The target is the Co2+/Mg2+ efflux protein ApaG from Bacteroidota.

Target sequence: MQALTTHGIRIGVESDFRPGQSFPHRSQYLHVYTIHIKNYNEYPVQLISRHWDITEGDGSKKVVDGPGVVGEQPLIEPEGFHSYSSFCVLAFPLGRMSGYYTMIRLDTGEAFNVDIPAFNLVVPDLLN

Starting binder: KKKKVKFLFEVIFIGKGDPDLTFTISEEATKEELKKSLEKLAKEAEKKGFPTEAASQILEAALEFIIEND

The two are predicted to dock like this:
């Protein structure tokens, strides 16, 4: 698991390739990733939006911006935890995701960005 | 299996051109009700250039993963 802490918010990432749910003959490679969020601050925060930078094996880049995560804008109390899983279908057997969440601290209303650790999306047999 | 549960998942389809597709599922449903919703989403994917059968299989796989880890 890769992790970063930004402004007292720890973001951990785990990902797996799903061979049984991928269709290489159609250039469709399914990956699942799980995000773990821990708030180490003394104030509650709310996740407002996400930004993903996705790079594929051909060097192409795609941006995904949207409100919340999985249709929610979770409120995370001091020492609180939030986790979710999501899926990314790539056209190439190698890719990379990175990005950030925009959050607000609810005691002041101030917004801040929390870094998501970059992680590779790879088909294991192709690493050689 | 008749019990309604809240399903929360997102699938990002990255195309080689525009557009890419993002589907977010946030609903309280039975497994069977959710399968019907996924079929509708797979047809949306076909209209945007993804083959219906492949999109449907990927979305059903995402559902099975969520159920296994719920």
């Amino acid at each position: 698991m890769q992790a970063l802490t930004t402004h007292g918010i720890r973001i951990g990432v785990e990902s797996d390739f799903r061979p049984g749910q991928s269709f290489p003959h159609r250039s469709q490679y399914l990956h699942v990733y799980t995000i773990h969020i821990k708030n180490y601050n003394e104030y509650p925060v709310q996740l407002i939006s996400r930004h993903w930078d996705i790079t594929e094996g051909d060097g192409s880049k795609k941006v995904v911006d949207g409100p919340g995560v999985v249709g929610e804008q979770p409120l995370i109390e001091p020492e609180g935890f939030h986790s979710y899983s999501s899926f990314c279908v790539l056209a190439f057997p190698l890719g990379r995701m990175s990005g950030y969440y925009t959050m607000i601290r609810l005691d002041t209303g101030e917004a801040f960005n929390v870094d998501i650790p970059a992680f590779n999306l790879v088909v294991p047999d192709l690493l050689n | 299996k008749k019990k309604k549960v809240k399903f929360l998942f997102e699938v990002i389809f990255i195309g080689k051109g525009d557009p890419d597709l993002t589907f977010t599922i946030s609903e309280e449903a039975t497994k069977e009700e959710l399968k019907k919703s996924l079929e509708k989403l797979a047809k949306e994917a076909e209209k945007k250039g993804f083959p219906t059968e492949a999109a449907s299989q990927i979305l059903e796989a995402a559902l099975e993963f969520i159920i296994e880890n719920d």

Nothing here is measured in a lab: the structures are computed, and each outcome is a prediction model's assessment of the interface.

Q: What does Ser26Asn do in the binder's second strand?

A: The variant ranks higher than the start and becomes the best design so far. Serine only grazes target Val70, whereas asparagine hydrogen-bonds to the backbone of target Val70 and Gly71. Its longer reach probably bridges the gap to this loop.

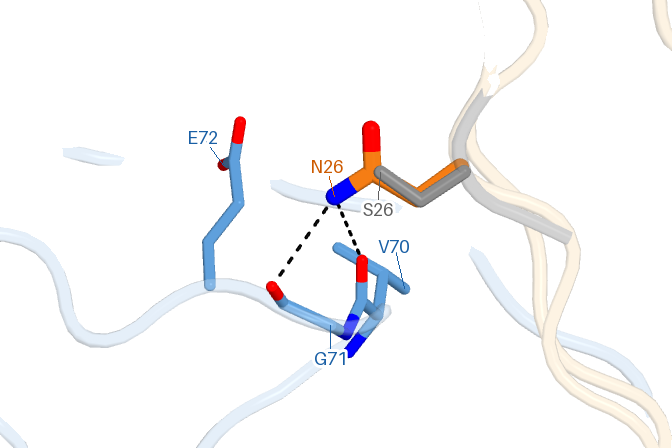
Ser26Asn beside target Val70, Gly71 and Glu72, with the old side chain gray, the new one orange and target residues blue. In every panel, a dashed line is a polar contact in that particular model; the discussion ignores those that don't recur across predictions.

Q: How about Phe65Met, in the binder's second helix?

A: It ranks about the same, so phenylalanine stays. Methionine still packs against target Val32 and Phe87 but loses target Arg18. New contacts elsewhere may offset that loss.

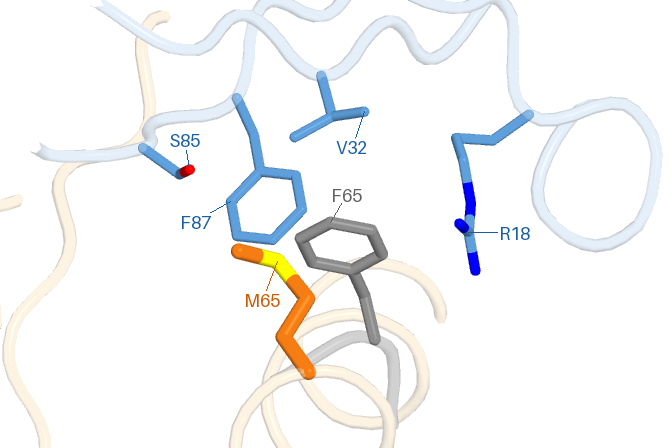
Phe65Met near target Arg18, Val32 and Phe87.

Q: What if Glu10Ile, in the first strand, comes with Phe65Val?

A: The pair scores far below the best design so far, and the model cannot place the binder reliably. Isoleucine cannot keep glutamate's salt bridge to target Arg50, and valine offers target Phe87 less surface than phenylalanine does. Either could be responsible.

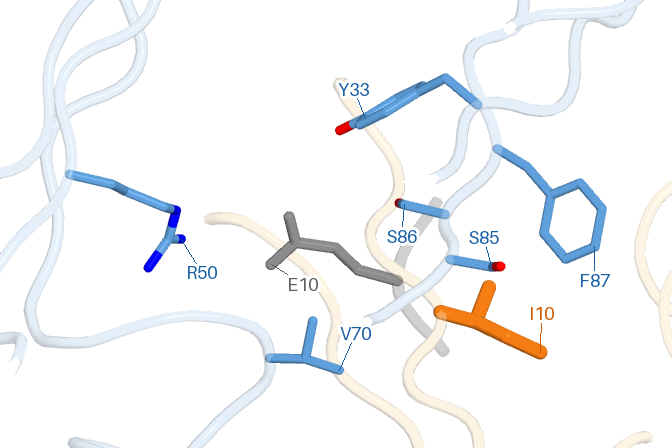
Glu10Ile with target Arg50, Ser86 and Phe87.

Q: How does the first strand take Leu8Pro with Glu10Asp?

A: This variant ranks far worse, with no trustworthy structure. Binder Leu8 ordinarily rests against target Val70 and Glu72, while binder Glu10 pairs its backbone with target Phe87. Proline lacks a backbone NH and may distort the strand, though both mutations could contribute.

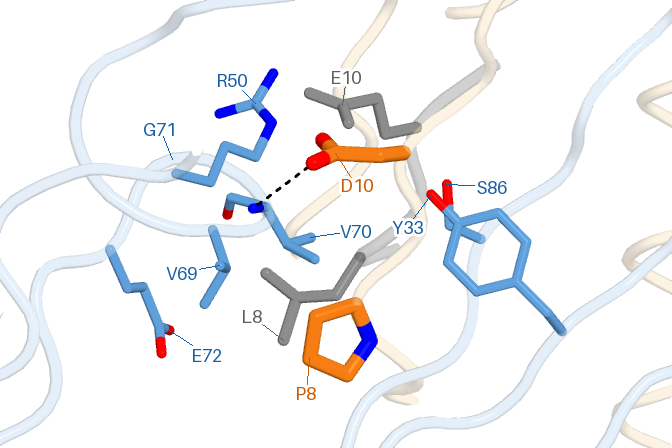
Leu8Pro and Glu10Asp near target Arg50, Val70 and Glu72.

Q: What comes of Ala54Lys and Glu68Gln in the second helix?

A: The ranking hardly moves, and neither is kept. Lysine packs against target Gln28, which alanine only brushes, while glutamine gives up a salt bridge to target Arg18. The effects may cancel, or both may be small.

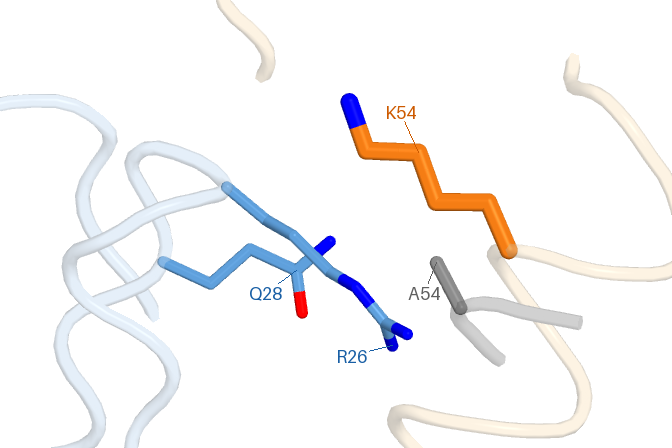
Ala54Lys beside target Arg26 and Gln28.

Q: And Ala62Val with Phe65Tyr, on the same helix?

A: Together they are expected to enhance affinity, and both carry forward. Valine retains alanine's contact with target Phe87 and adds target Leu30, while tyrosine preserves the ring's packing against target Arg18, Val32 and Phe87. Fuller coverage of this largely hydrophobic patch is a plausible reason, but neither mutation can be credited alone.

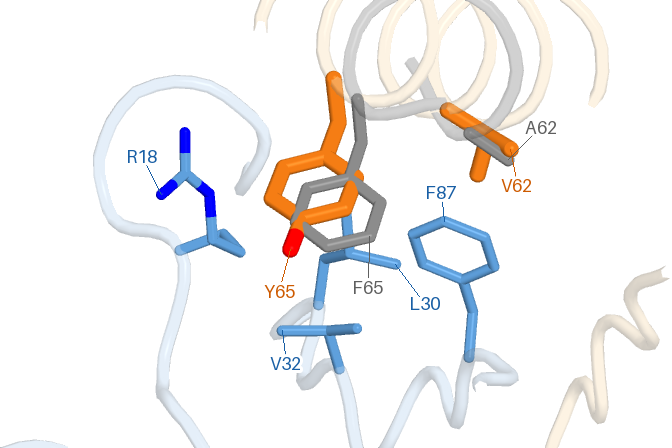
Ala62Val and Phe65Tyr among target Arg18, Leu30, Val32 and Phe87.

Q: What happens with Leu8Phe and Val11Ala in the first strand?

A: The variant ranks far lower, and its docking is uncertain. Phenylalanine may crowd leucine's spot by target Val70 and Glu72, or alanine may leave a gap where valine meets target Phe87.

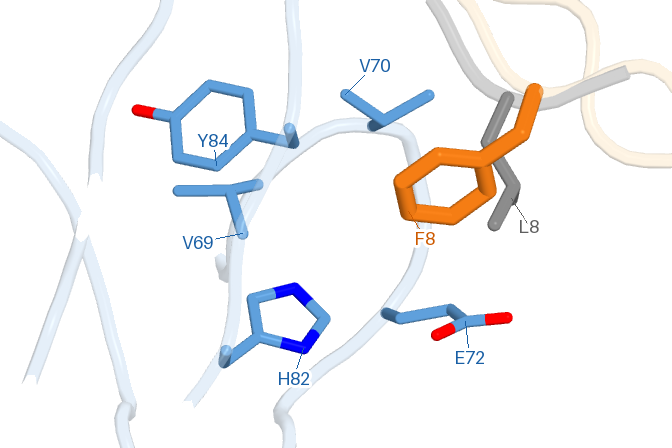
Leu8Phe near target Val70, Glu72, His82 and Tyr84.

Q: What does Asn26Gly do in the second strand?

A: It is predicted to destabilize the complex greatly, leaving no dependable pose. Glycine has no side chain to hydrogen-bond with the backbone of target Val70 and Gly71, and its flexibility may also loosen the strand.

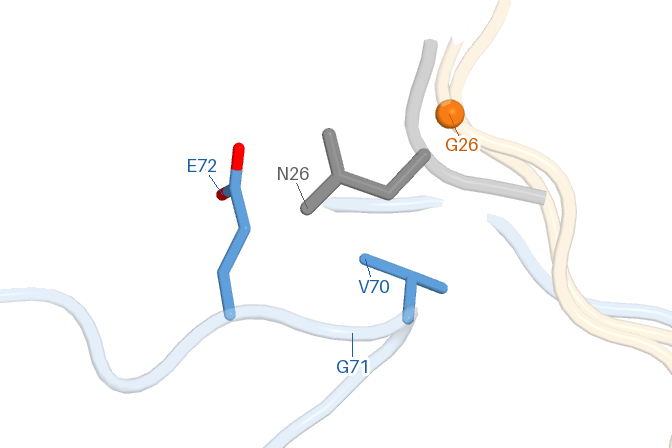
Asn26Gly beside target Val70, Gly71 and Glu72.

Q: How do Gly15Arg, in the loop after the first strand, and Ile58Gln, in the second helix, fare together?

A: They score far above the best design so far, and both are kept. Glycine makes little contact, whereas binder Arg15 forms a backbone hydrogen bond to target Lys62. Glutamine keeps isoleucine's packing against target Phe23 and Val89, and adds hydrogen bonds to target Gln28 and the backbone of target Gln21.

An amide seems well suited to this border between hydrophobic and polar surface. However, the mutations arrive together, and binder Lys16 and Asp18 also gain hydrogen bonds, so the credit cannot be divided.

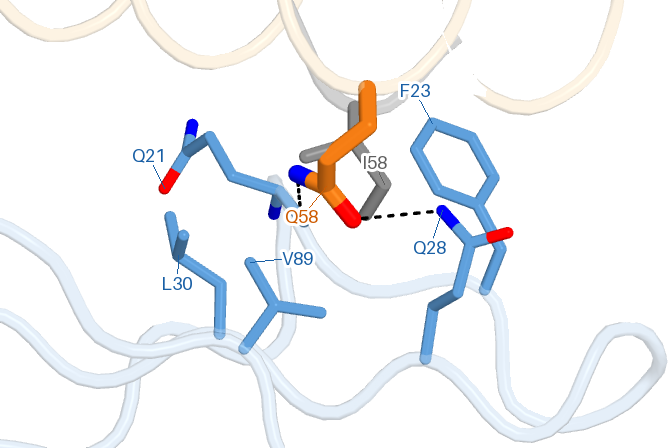
Ile58Gln among target Gln21, Phe23, Gln28 and Val89.

Q: What about Thr22Val in the second strand with Gln57Glu in the second helix?

A: The pair ranks lower. Valine turns a glancing contact with target Val64 into packing, and glutamate replaces a hydrogen bond to target Arg26 with a salt bridge. These apparent gains do not explain the drop.

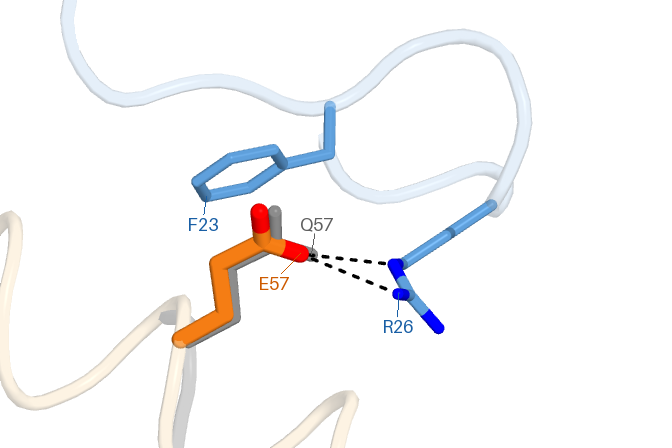
Gln57Glu with target Phe23 and Arg26.

Q: What does Gln57Glu do alone?

A: It is expected to reduce affinity. Packing against target Phe23 persists and the salt bridge to target Arg26 forms again, but binder Val62 loses target Leu30. The charge pair may not repay the cost of drawing glutamate partly out of water.

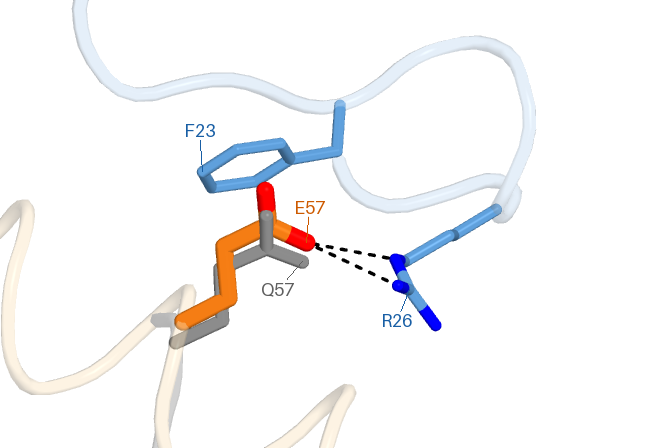
Gln57Glu on its own, beside target Phe23 and Arg26.

Q: How does the binder's loop respond to Lys16Leu?

A: The variant ranks worse. Like lysine, leucine lies against target Ala91 and Phe92, but the hydrogen bond to target Ser27 disappears. A purely hydrophobic side chain may be a poor match for this partly polar spot.

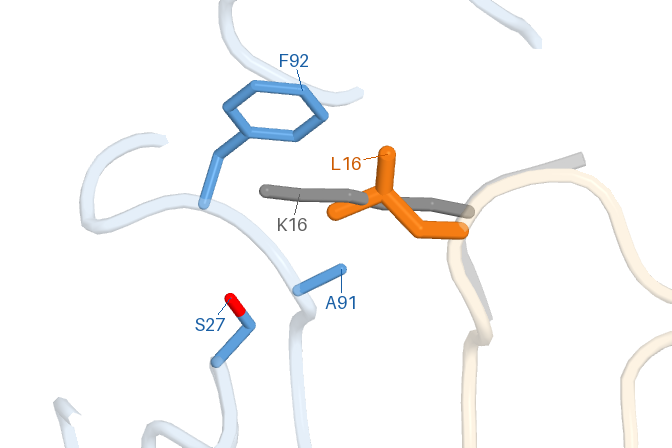
Lys16Leu near target Ser27, Ala91 and Phe92.

Q: What is the effect of Ala54Gly in the second helix?

A: It scores far below the best design so far. Alanine's packing against target Arg26 goes, as do contacts elsewhere, including binder Gln58's hydrogen bond to target Gln28. Glycine may weaken the helix, which would explain why the losses spread.

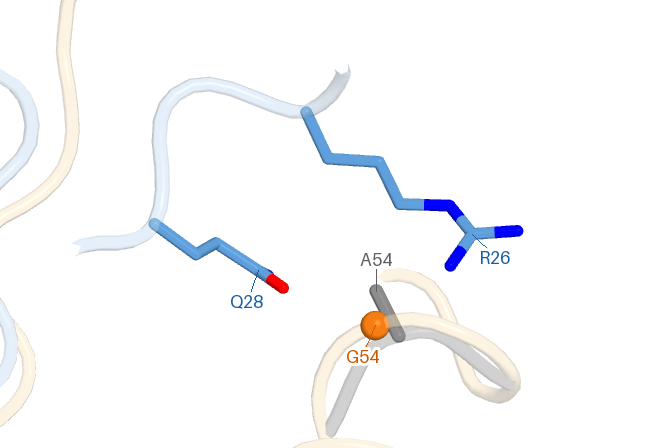
Ala54Gly beside target Arg26 and Gln28.

Q: How do Leu8Pro and Glu10Asp fare on the current design?

A: Once again they rank far worse, with no reliable placement of the binder. The mutations adopted since do not compensate, which suggests that the first strand's fit along target Phe87 and beside target Val70 remains essential.

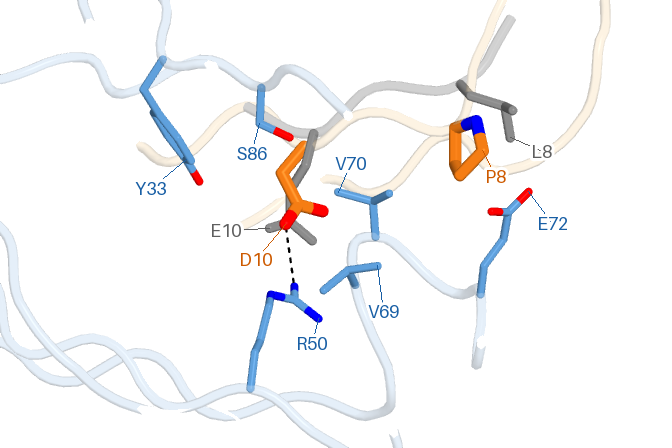
Leu8Pro and Glu10Asp with target Arg50, Val70, Glu72 and Ser86.

Q: What does Ala54Tyr do in the second helix?

A: It is predicted to destabilize the complex. Tyrosine leans on target Arg26 just as alanine does, so the contacts offer no explanation. Size alone is a doubtful cause, since lysine is tolerated here in an earlier paired variant.

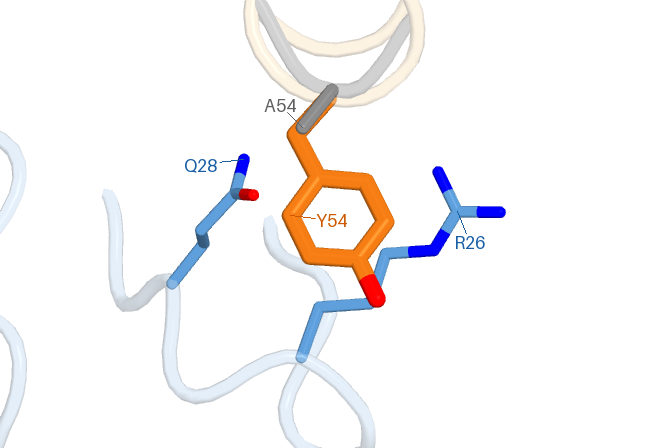
Ala54Tyr near target Arg26 and Gln28.

Q: And Lys16Thr, back in the loop?

A: It ranks about level, and lysine stays. Threonine loses the hydrogen bond to target Ser27 and only skims target Ala91 and Phe92. Those contacts therefore look dispensable, and leucine's penalty more likely reflects its shape or hydrophobicity.

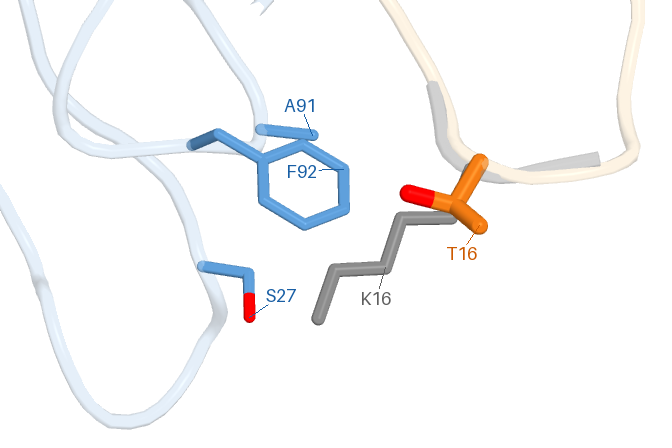
Lys16Thr with target Ser27, Ala91 and Phe92.

Q: What if Glu10Asp is paired with Gln57Glu?

A: The variant ranks lower. Aspartate keeps the salt bridge to target Arg50 and the backbone hydrogen bonds, and adds packing against target Val70. Gln57Glu, again bridging to target Arg26, is unfavorable alone and could account for the drop. Because aspartate docks normally here, proline is the likelier cause of the large losses with Leu8Pro and Glu10Asp.

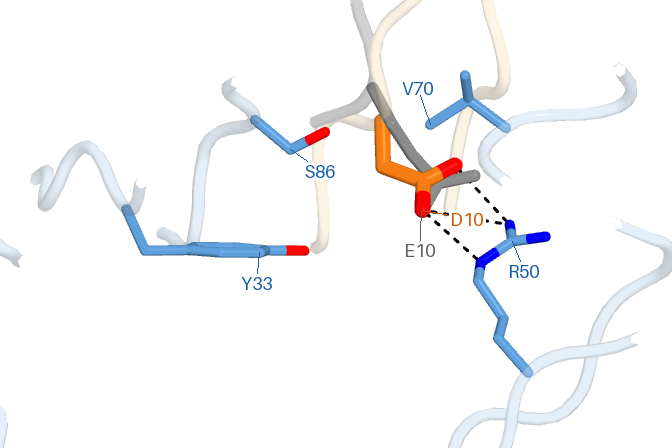
Glu10Asp among target Tyr33, Arg50, Val70 and Ser86.

Q: What does Glu53Asn do in the second helix?

A: It is expected to reduce affinity. Both side chains only brush target Arg26, so direct contact explains little. Removing the negative charge may weaken a longer-range attraction, and binder Ile14 and Val62 also lose packing against target Glu56 and Leu30, respectively.

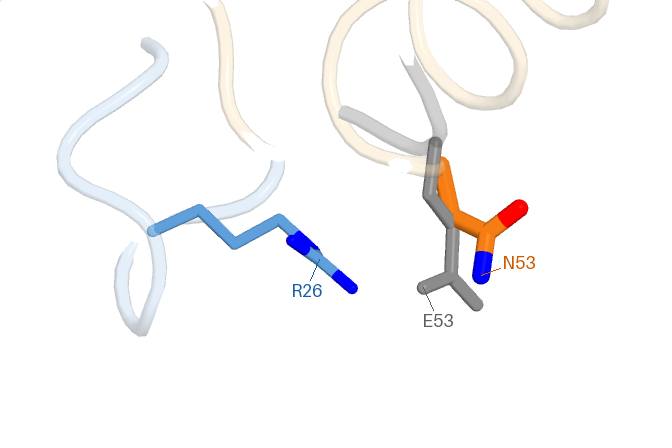
Glu53Asn beside target Arg26.

The best design overall carries Gly15Arg, Ser26Asn, Ile58Gln, Ala62Val and Phe65Tyr. It ranks far above the start, with a confidently predicted interface.

Final binder: KKKKVKFLFEVIFIRKGDPDLTFTINEEATKEELKKSLEKLAKEAEKKGFPTEAASQQLEAVLEYIIEND

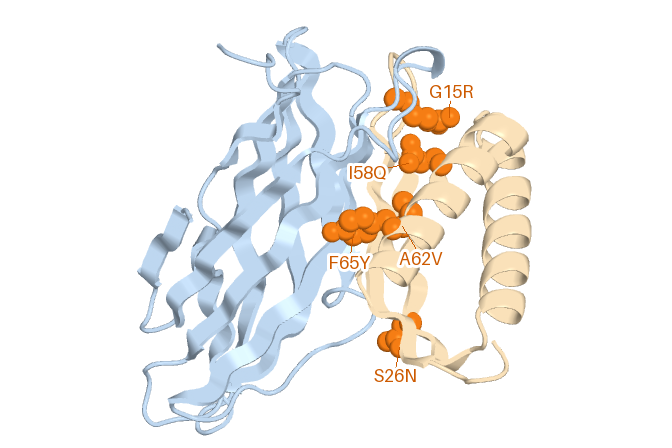
The final complex, with the target pale blue, the binder pale orange and side chains that differ from the start as orange spheres.

For this target, the predictions favor a binder strand that pairs its backbone with target Phe87 and Val89, with hydrophobic side chains at binder positions 8, 9 and 11 to 14, and an acid at 10 facing target Arg50. Alongside it, they favor binder Val62 and Tyr65 together covering the patch around target Phe87.

At the edges, they favor neutral amides: binder Asn26 reaching the backbone of target Val70 and Gly71, and binder Gln57 and Gln58 meeting the target loop around Phe23, though the evidence for Gln58 is shared with binder Arg15. They also favor keeping binder Glu53, Ala54 and a polar residue at 16.

They disfavor glycine at binder positions 26 and 54, tyrosine at 54, leucine at 16, asparagine at 53 and probably proline in the pairing strand. They also disfavor glutamate at 57, despite the salt bridge it adds.